# Mutating a nanobody against an acylphosphatase

The target is an acylphosphatase from a Chloroflexota bacterium: MANAAGVAGPVSAERLTVRVAGRVQGVGFRWWVRRQADRLGVVGWVMNADDERSIEVVAEGSATALTELEQLLHAGPPGAMVESVEAHRGPPSGEFDRFGIMRP

The starting nanobody, numbered sequentially along its chain: EVQLVESGGGLVQPGRSLTLSCAASGFTFSSYFMGWYRQAPGKQRELVAAIGRGVTFYADSVKGRFTISRDNAKNSIYLQMNSLRPEDTALYYCARKRGLFSSPEHIVWGQGTQVTVSS

Every structure and outcome here is a prediction drawn from a modelled interface, not a measurement.

## Mutant 1: Phe33Tyr and Gly99Ile

In the nanobody, Phe33 of CDR1 rests against target Trp45 and Met47, while Gly99 of CDR3 just grazes target Met47 and Glu56. In the prediction, the double change seems to hurt badly.

No reliable pose emerges. Both mutations add atoms near target Met47, so crowding is plausible, but either could be responsible. The starting design remains the parent sequence.

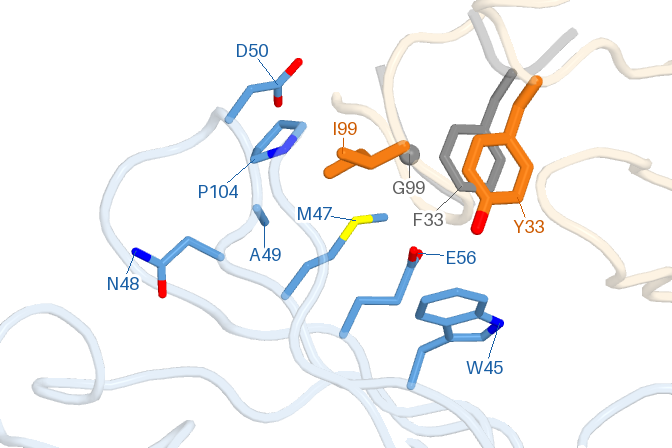
Gly99Ile and Phe33Tyr near target Trp45, Met47 and Glu56, with old side chains gray, new ones orange and target residues blue. The close-ups each come from a single predicted structure, whose polar contacts are dashed; the text counts only contacts that most of the models share.

## Mutant 2: Val55Ala and His106Lys

Val55 of CDR2 contacts target Trp45 and Val58. His106 of CDR3 lies against target Asp50, hydrogen bonding to its side chain and backbone. Modelling places the pair above the parent sequence, and both mutations carry forward.

Ala55 keeps only the Val58 contact, and Lys106 stays against Asp50 with just the bond to its backbone. These contacts don't explain the gain, though lysine's positive charge may suit the acidic target loop.

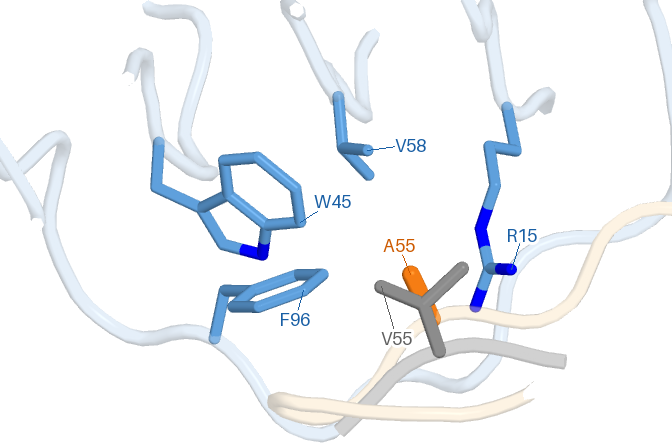
Val55Ala among target Arg15, Trp45, Val58 and Phe96.

## Mutant 3: Leu100Asn and Lys106Asn

Leu100 of CDR3 leans on target Trp45 and makes a backbone hydrogen bond to target Glu56; Lys106 sits against target Asp50. Predicted binding moves sharply downward from the parent sequence.

The nanobody cannot be placed with confidence. Asparagine offers neither leucine's hydrophobic surface nor lysine's charge, and either loss could matter.

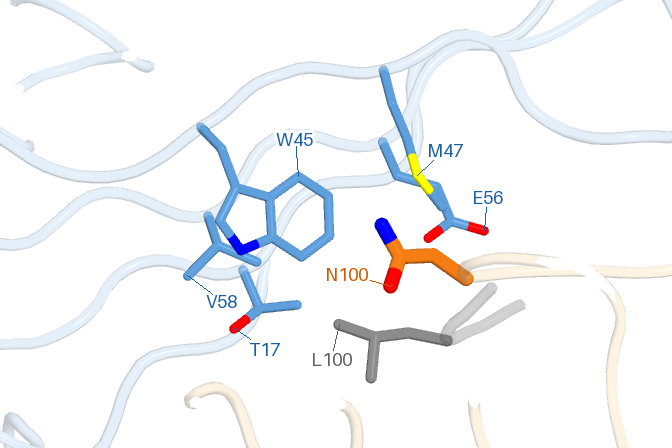
Leu100Asn, laid onto the parent's pose, near target Trp45, Met47 and Glu56.

## Mutant 4: Gly99Leu and Ser103Tyr

Within CDR3, Gly99 skims target Met47 and Glu56, and the backbone of Ser103 hydrogen bonds to target Asp50. This change seems to hurt predicted binding severely.

There is no dependable complex to inspect. Two small residues have become bulky, and the loop may no longer fit against the target.

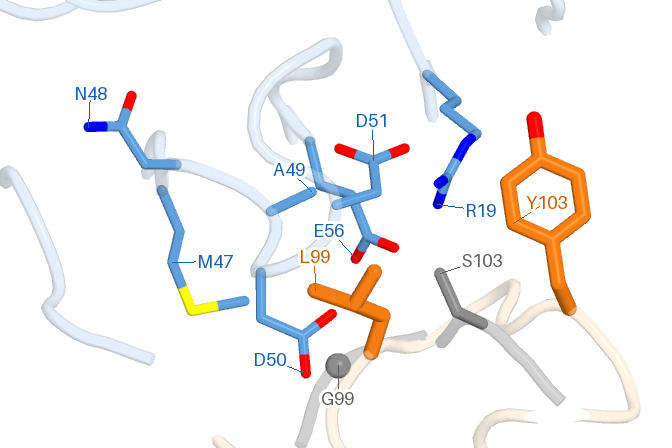
Gly99Leu and Ser103Tyr beside target Met47, Asp50 and Glu56.

## Mutant 5: Phe101Trp

Phe101 of CDR3 lies across target strand residues Thr17, Arg19 and Glu56, with a backbone hydrogen bond to Glu56. The calculation puts this mutant above the parent sequence, so Trp101 is kept.

Tryptophan preserves those interactions and also reaches target Val18. Its larger ring system probably covers more of the sheet, where the aliphatic portions of polar side chains make a useful packing surface.

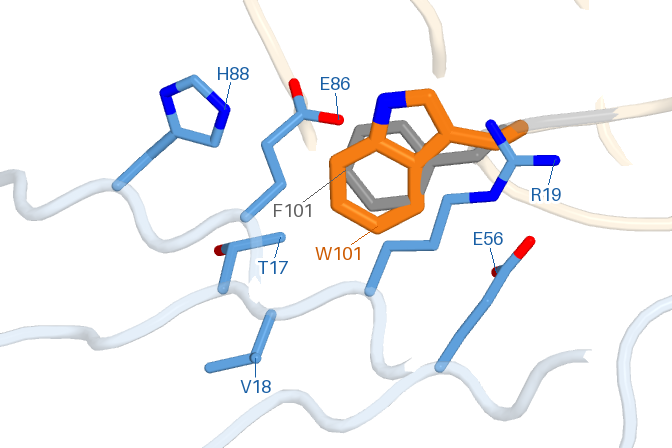
Phe101Trp with target Thr17, Val18, Arg19 and Glu56.

## Mutant 6: Phe33Tyr

This time the nanobody's Phe33, seated on target Trp45 and Met47, is mutated alone. Per the model, binding falls far below that of the parent sequence.

One added hydroxyl is enough to leave the pose uncertain. My reading is that the ring occupies a snug, nonpolar site with no room or partner for that group. This could also account for mutant 1.

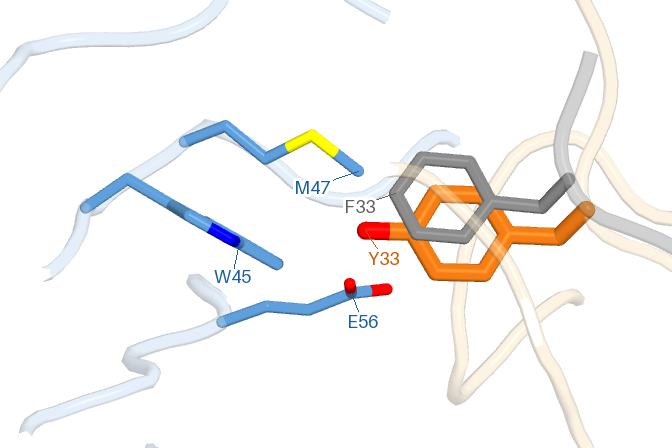
Phe33Tyr beside target Trp45, Met47 and Glu56.

## Mutant 7: Gly52Phe and Trp101Phe

Gly52 of CDR2 has only a glancing contact with target Trp45, while Trp101 covers target Thr17, Val18, Arg19 and Glu56. As modelled, the change appears very damaging.

No convincing pose is found. Since this sequence is simply mutant 2 plus Gly52Phe, the lost pose points to position 52, where a ring may crowd CDR2 or distort its backbone.

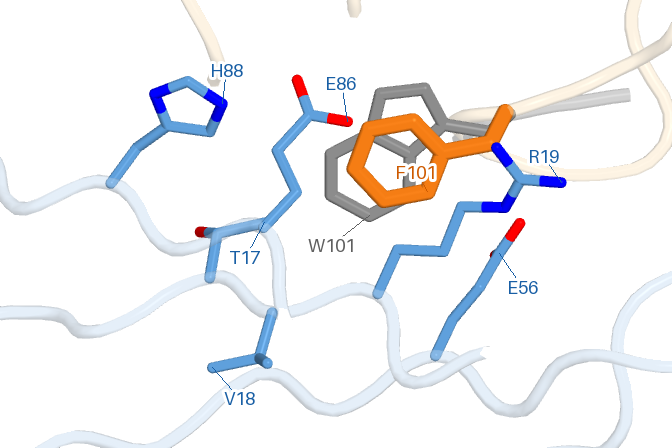
Trp101Phe near target Thr17, Val18, Arg19 and Glu56.

## Mutant 8: Gly54Tyr

Gly54 of CDR2 hydrogen bonds through its backbone to target Arg15. The prediction ranks the tyrosine mutant far below the parent sequence.

Its placement is too uncertain to assign contacts. Glycine permits backbone angles that other residues resist, so the loop may need it to turn here, or may simply lack space for a ring.

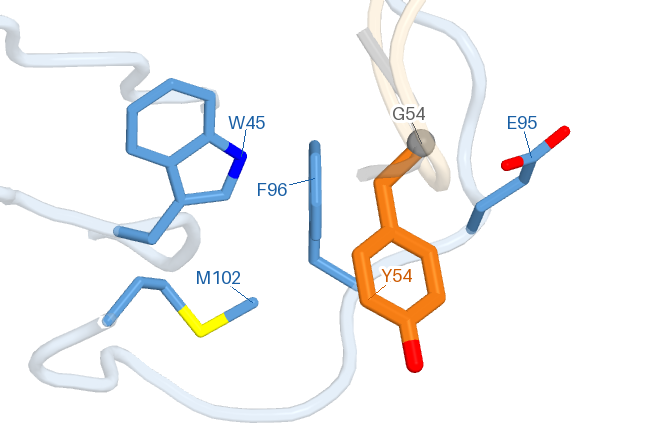
Gly54Tyr, superposed on the parent's pose, with target Trp45, Glu95, Phe96 and Met102.

## Mutant 9: Phe33Tyr and Phe57Leu

Phe33 contacts target Trp45 and Met47, and Phe57 of CDR2 rests on target His88. Computed binding drops steeply relative to the parent sequence.

Again the model settles on no pose. Phe33Tyr did that unaided, so we learn little about leucine at position 57.

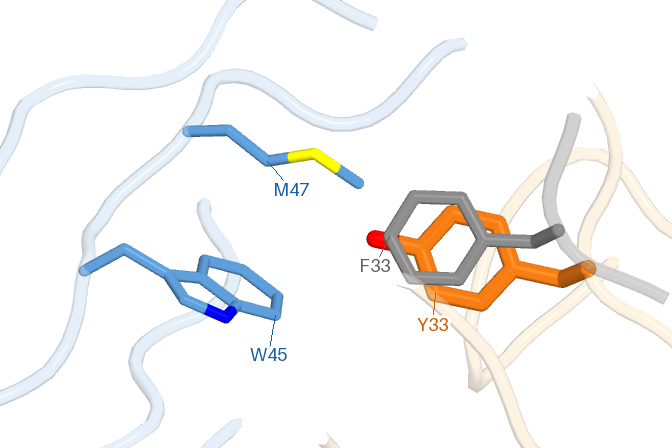
Phe33Tyr next to target Trp45 and Met47.

## Mutant 10: Phe33Leu and Ser103Asp

The ring of Phe33 meets target Trp45 and Met47, while Ser103 offers a backbone hydrogen bond to target Asp50. Together, the mutations seem to hurt greatly in the model.

The complex has no trustworthy geometry. Leucine is hydrophobic but lacks the flat face that target Trp45 may require, although its effect cannot be separated from the aspartate's here.

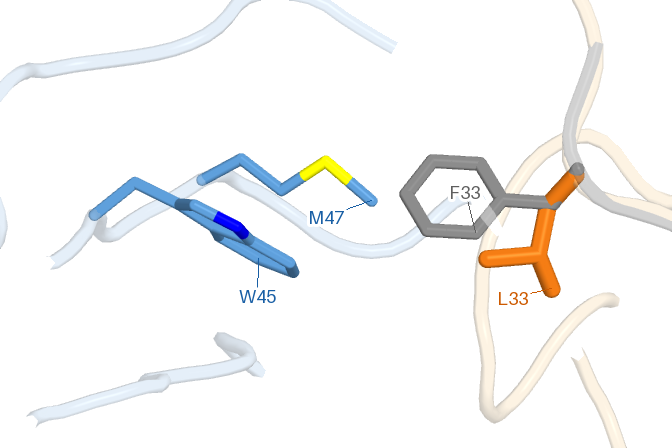
Phe33Leu, placed on the parent's pose, beside target Trp45 and Met47.

## Mutant 11: Trp101Tyr and Ser103Asp

Trp101 spans target Thr17, Val18, Arg19 and Glu56, and Ser103 bonds to target Asp50. Modelling against the target leaves this pair far beneath the parent sequence.

Tyr101 keeps the backbone bond to Glu56 and most of the packing, but loses Val18. Asp103 retains its backbone bond and presses against target Asp50 and Asp51. Reduced coverage of the sheet, repulsion between the acids, or both could be the cost.

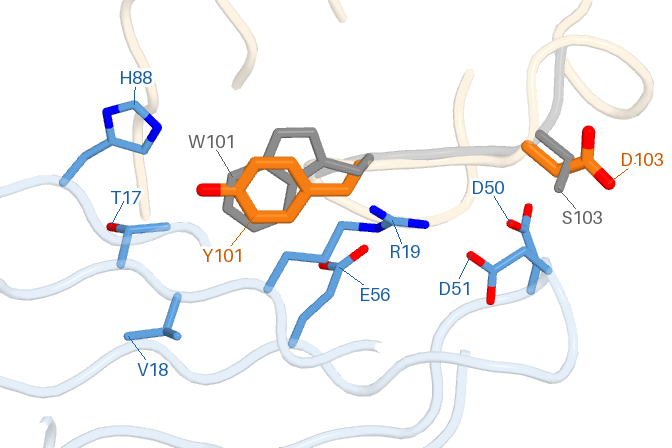
Trp101Tyr and Ser103Asp with target Thr17, Val18, Arg19, Asp50, Asp51 and Glu56.

## Mutant 12: Trp101Gln

Only Trp101 changes, the nanobody residue lying over target Thr17, Val18, Arg19 and Glu56. According to the model, binding moves a long way down from the parent sequence.

No credible pose remains. Glutamine can donate a hydrogen bond, as tryptophan can, so the broad, rigid aromatic surface is probably what is missed.

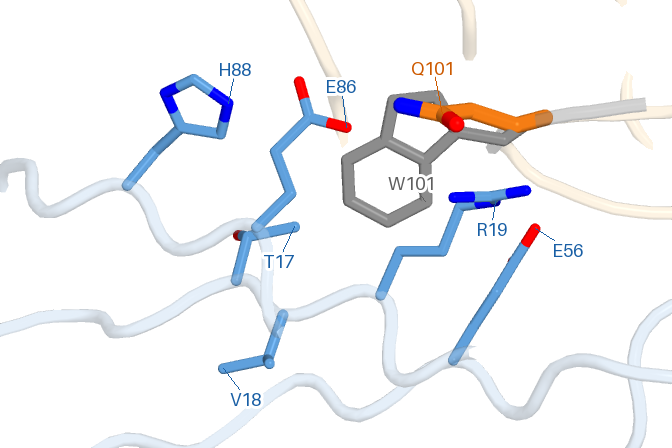
Trp101Gln near target Thr17, Val18, Arg19 and Glu56.

## Mutant 13: Phe57Thr and Ser102Asp

Phe57 sits against target His88, and Ser102 of CDR3 only brushes target Asp50. The change looks very harmful to predicted binding.

Thr57 scarcely reaches His88, and Asp102 brings a negative charge close to that of Asp50. Lost packing and repulsion are both reasonable explanations, and this mutant cannot separate them.

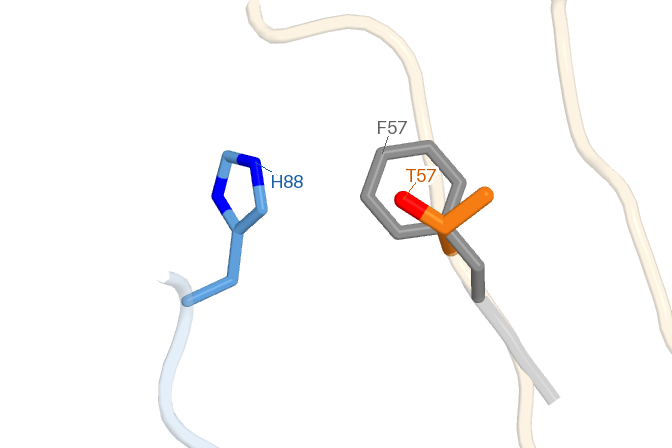
Phe57Thr beside target His88.

## Mutant 14: Phe57Leu and Ser103Asp

Phe57 contacts target His88, and the Ser103 backbone bonds to target Asp50. The computed ranking puts this mutant above the parent sequence, and both mutations are retained.

Leu57 and Asp103 preserve those same contacts. The difference appears at the nanobody's Trp101, which now lies against target Glu86 and His88 and hydrogen bonds to Glu86. Perhaps the smaller leucine lets the indole settle further across the sheet, but neither mutation can be credited alone. With Asp103 tolerated here, its partners in mutants 10 and 11 become the likelier culprits there.

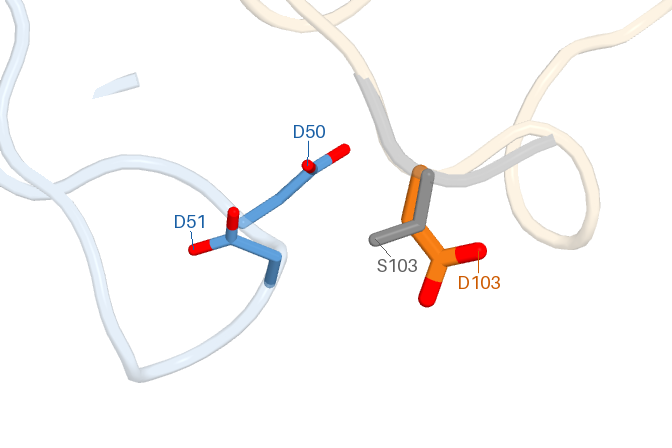
Ser103Asp next to target Asp50 and Asp51.

## Mutant 15: Phe33Ile

Isoleucine replaces the nanobody's Phe33, which still rests on target Trp45 and Met47. Modelled binding moves downward from the new parent sequence.

Ile33 makes no consistent contact with the target, and the nanobody's Arg98 loses its packing against target Asp50. A shorter, branched side chain apparently cannot reach as the ring does, so hydrophobicity alone seems insufficient.

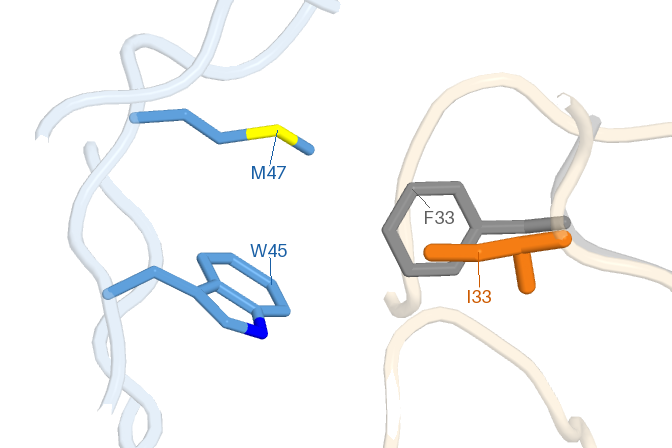
Phe33Ile with target Trp45 and Met47.

## Mutant 16: Gly52Met and Tyr58Thr

Both CDR2 residues make only marginal contact, Gly52 with target Trp45 and Tyr58 with target His88. The change seems to weaken predicted binding greatly.

Met52 finds no stable partner, and Thr58 remains marginal. The nanobody's Phe33 gains contact with target Met102, but its Arg53 loses both packing and a backbone bond to target Trp45, plus a bond to the backbone of target Arg103. I suspect that a side chain at 52 displaces its neighbour, consistent with mutant 7, though Thr58 may contribute.

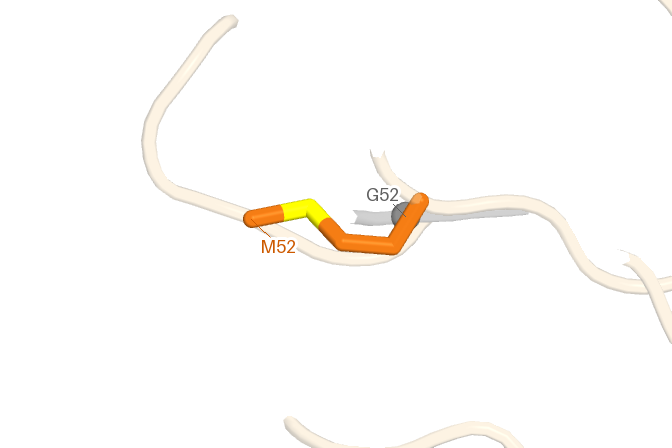
Gly52Met, with no target residue near enough to be drawn.

## Mutant 17: Ala55Arg and Thr56Gln

In CDR2, Ala55 touches target Val58 and Thr56 hydrogen bonds to target Arg15. The model places this pair far below the parent sequence.

It yields no reliable arrangement of the chains. Arginine may be too long and too charged for a site that accepts alanine or valine, and glutamine may misplace the bond to target Arg15.

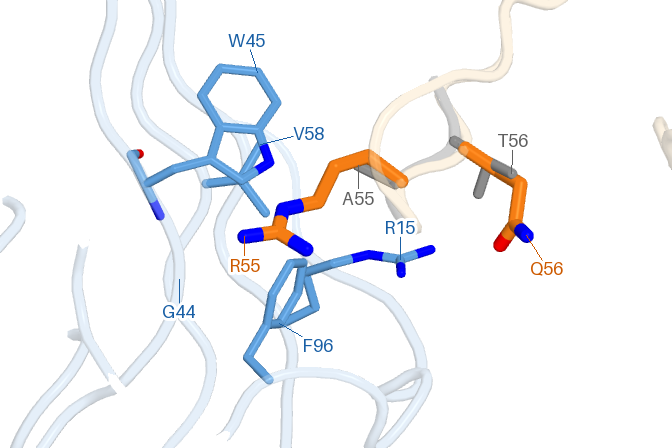
Ala55Arg and Thr56Gln, overlaid on the parent's pose, near target Arg15, Trp45 and Val58.

## Mutant 18: Gly99Ser and Trp101Phe

Gly99 lightly touches target Met47 and Glu56. Trp101 covers target Thr17, Val18, Arg19, Glu56, Glu86 and His88, hydrogen bonding to both glutamates. Per the model, binding declines, and the parent sequence stays.

Ser99 gains a hydrogen bond to Glu56. Phe101 keeps the packing and backbone bond but, lacking the indole NH, loses the bond to Glu86. That loss is a plausible cause and fits the preference in mutant 5, while serine's own effect is unresolved.

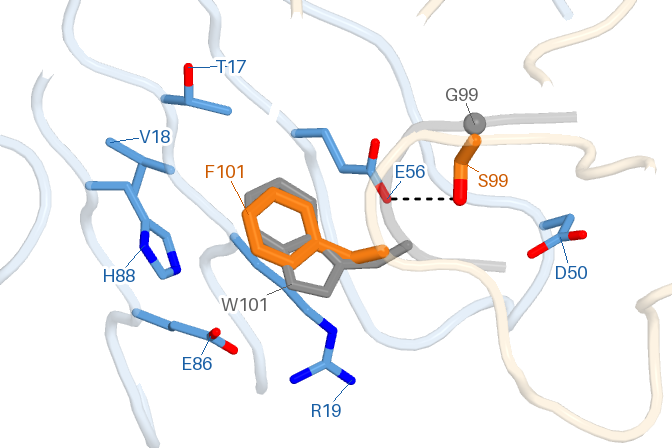
Trp101Phe and Gly99Ser with target Thr17, Arg19, Glu56, Glu86 and His88.

## The resulting design and what the target favors

The best design is mutant 14, which carries Val55Ala, Phe57Leu, Phe101Trp, Ser103Asp and His106Lys. Its interface is modelled with confidence, and it is predicted to bind far better than the starting nanobody.

Its sequence is: EVQLVESGGGLVQPGRSLTLSCAASGFTFSSYFMGWYRQAPGKQRELVAAIGRGATLYADSVKGRFTISRDNAKNSIYLQMNSLRPEDTALYYCARKRGLWSDPEKIVWGQGTQVTVSS

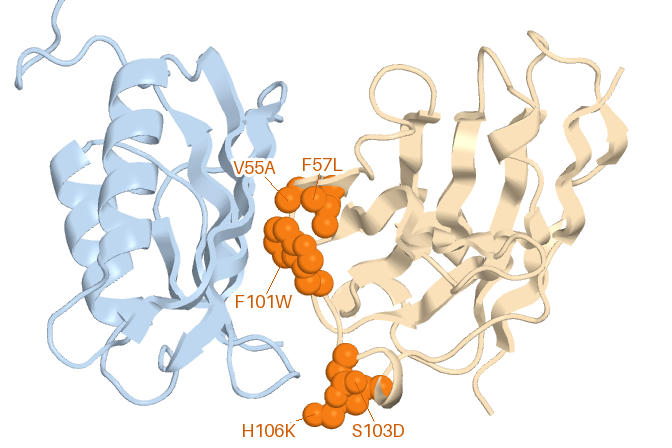
The whole final complex, with the target pale blue, the nanobody pale orange and side chains that differ from the start as orange spheres.

The predictions favor two aromatic anchors on the nanobody. Position 33 wants phenylalanine against target Trp45 and Met47, where tyrosine and isoleucine each fare worse. Position 101 wants tryptophan, broad enough to cover the sheet around target Thr17 and Arg19 and able to hydrogen bond to target Glu86.

Around these, the favored design uses modest hydrophobic side chains: Ala55 on target Val58, Leu57 on target His88 and Leu100 on target Trp45. Its Arg53 holds target Trp45, Met102 and Arg103, and its Gly54 and Thr56 bond to target Arg15. The CDR3 backbone bonds to target Glu56 and Asp50, while the basic Arg98 and Lys106 lie against that aspartate.

The predictions argue against bulk at the nanobody's glycines 52 and 54. On weaker evidence from paired mutations, they also discourage large residues at 55 and 99, short polar ones at 57 and 100, and an acid at 102 beside target Asp50, even though one is accepted at 103.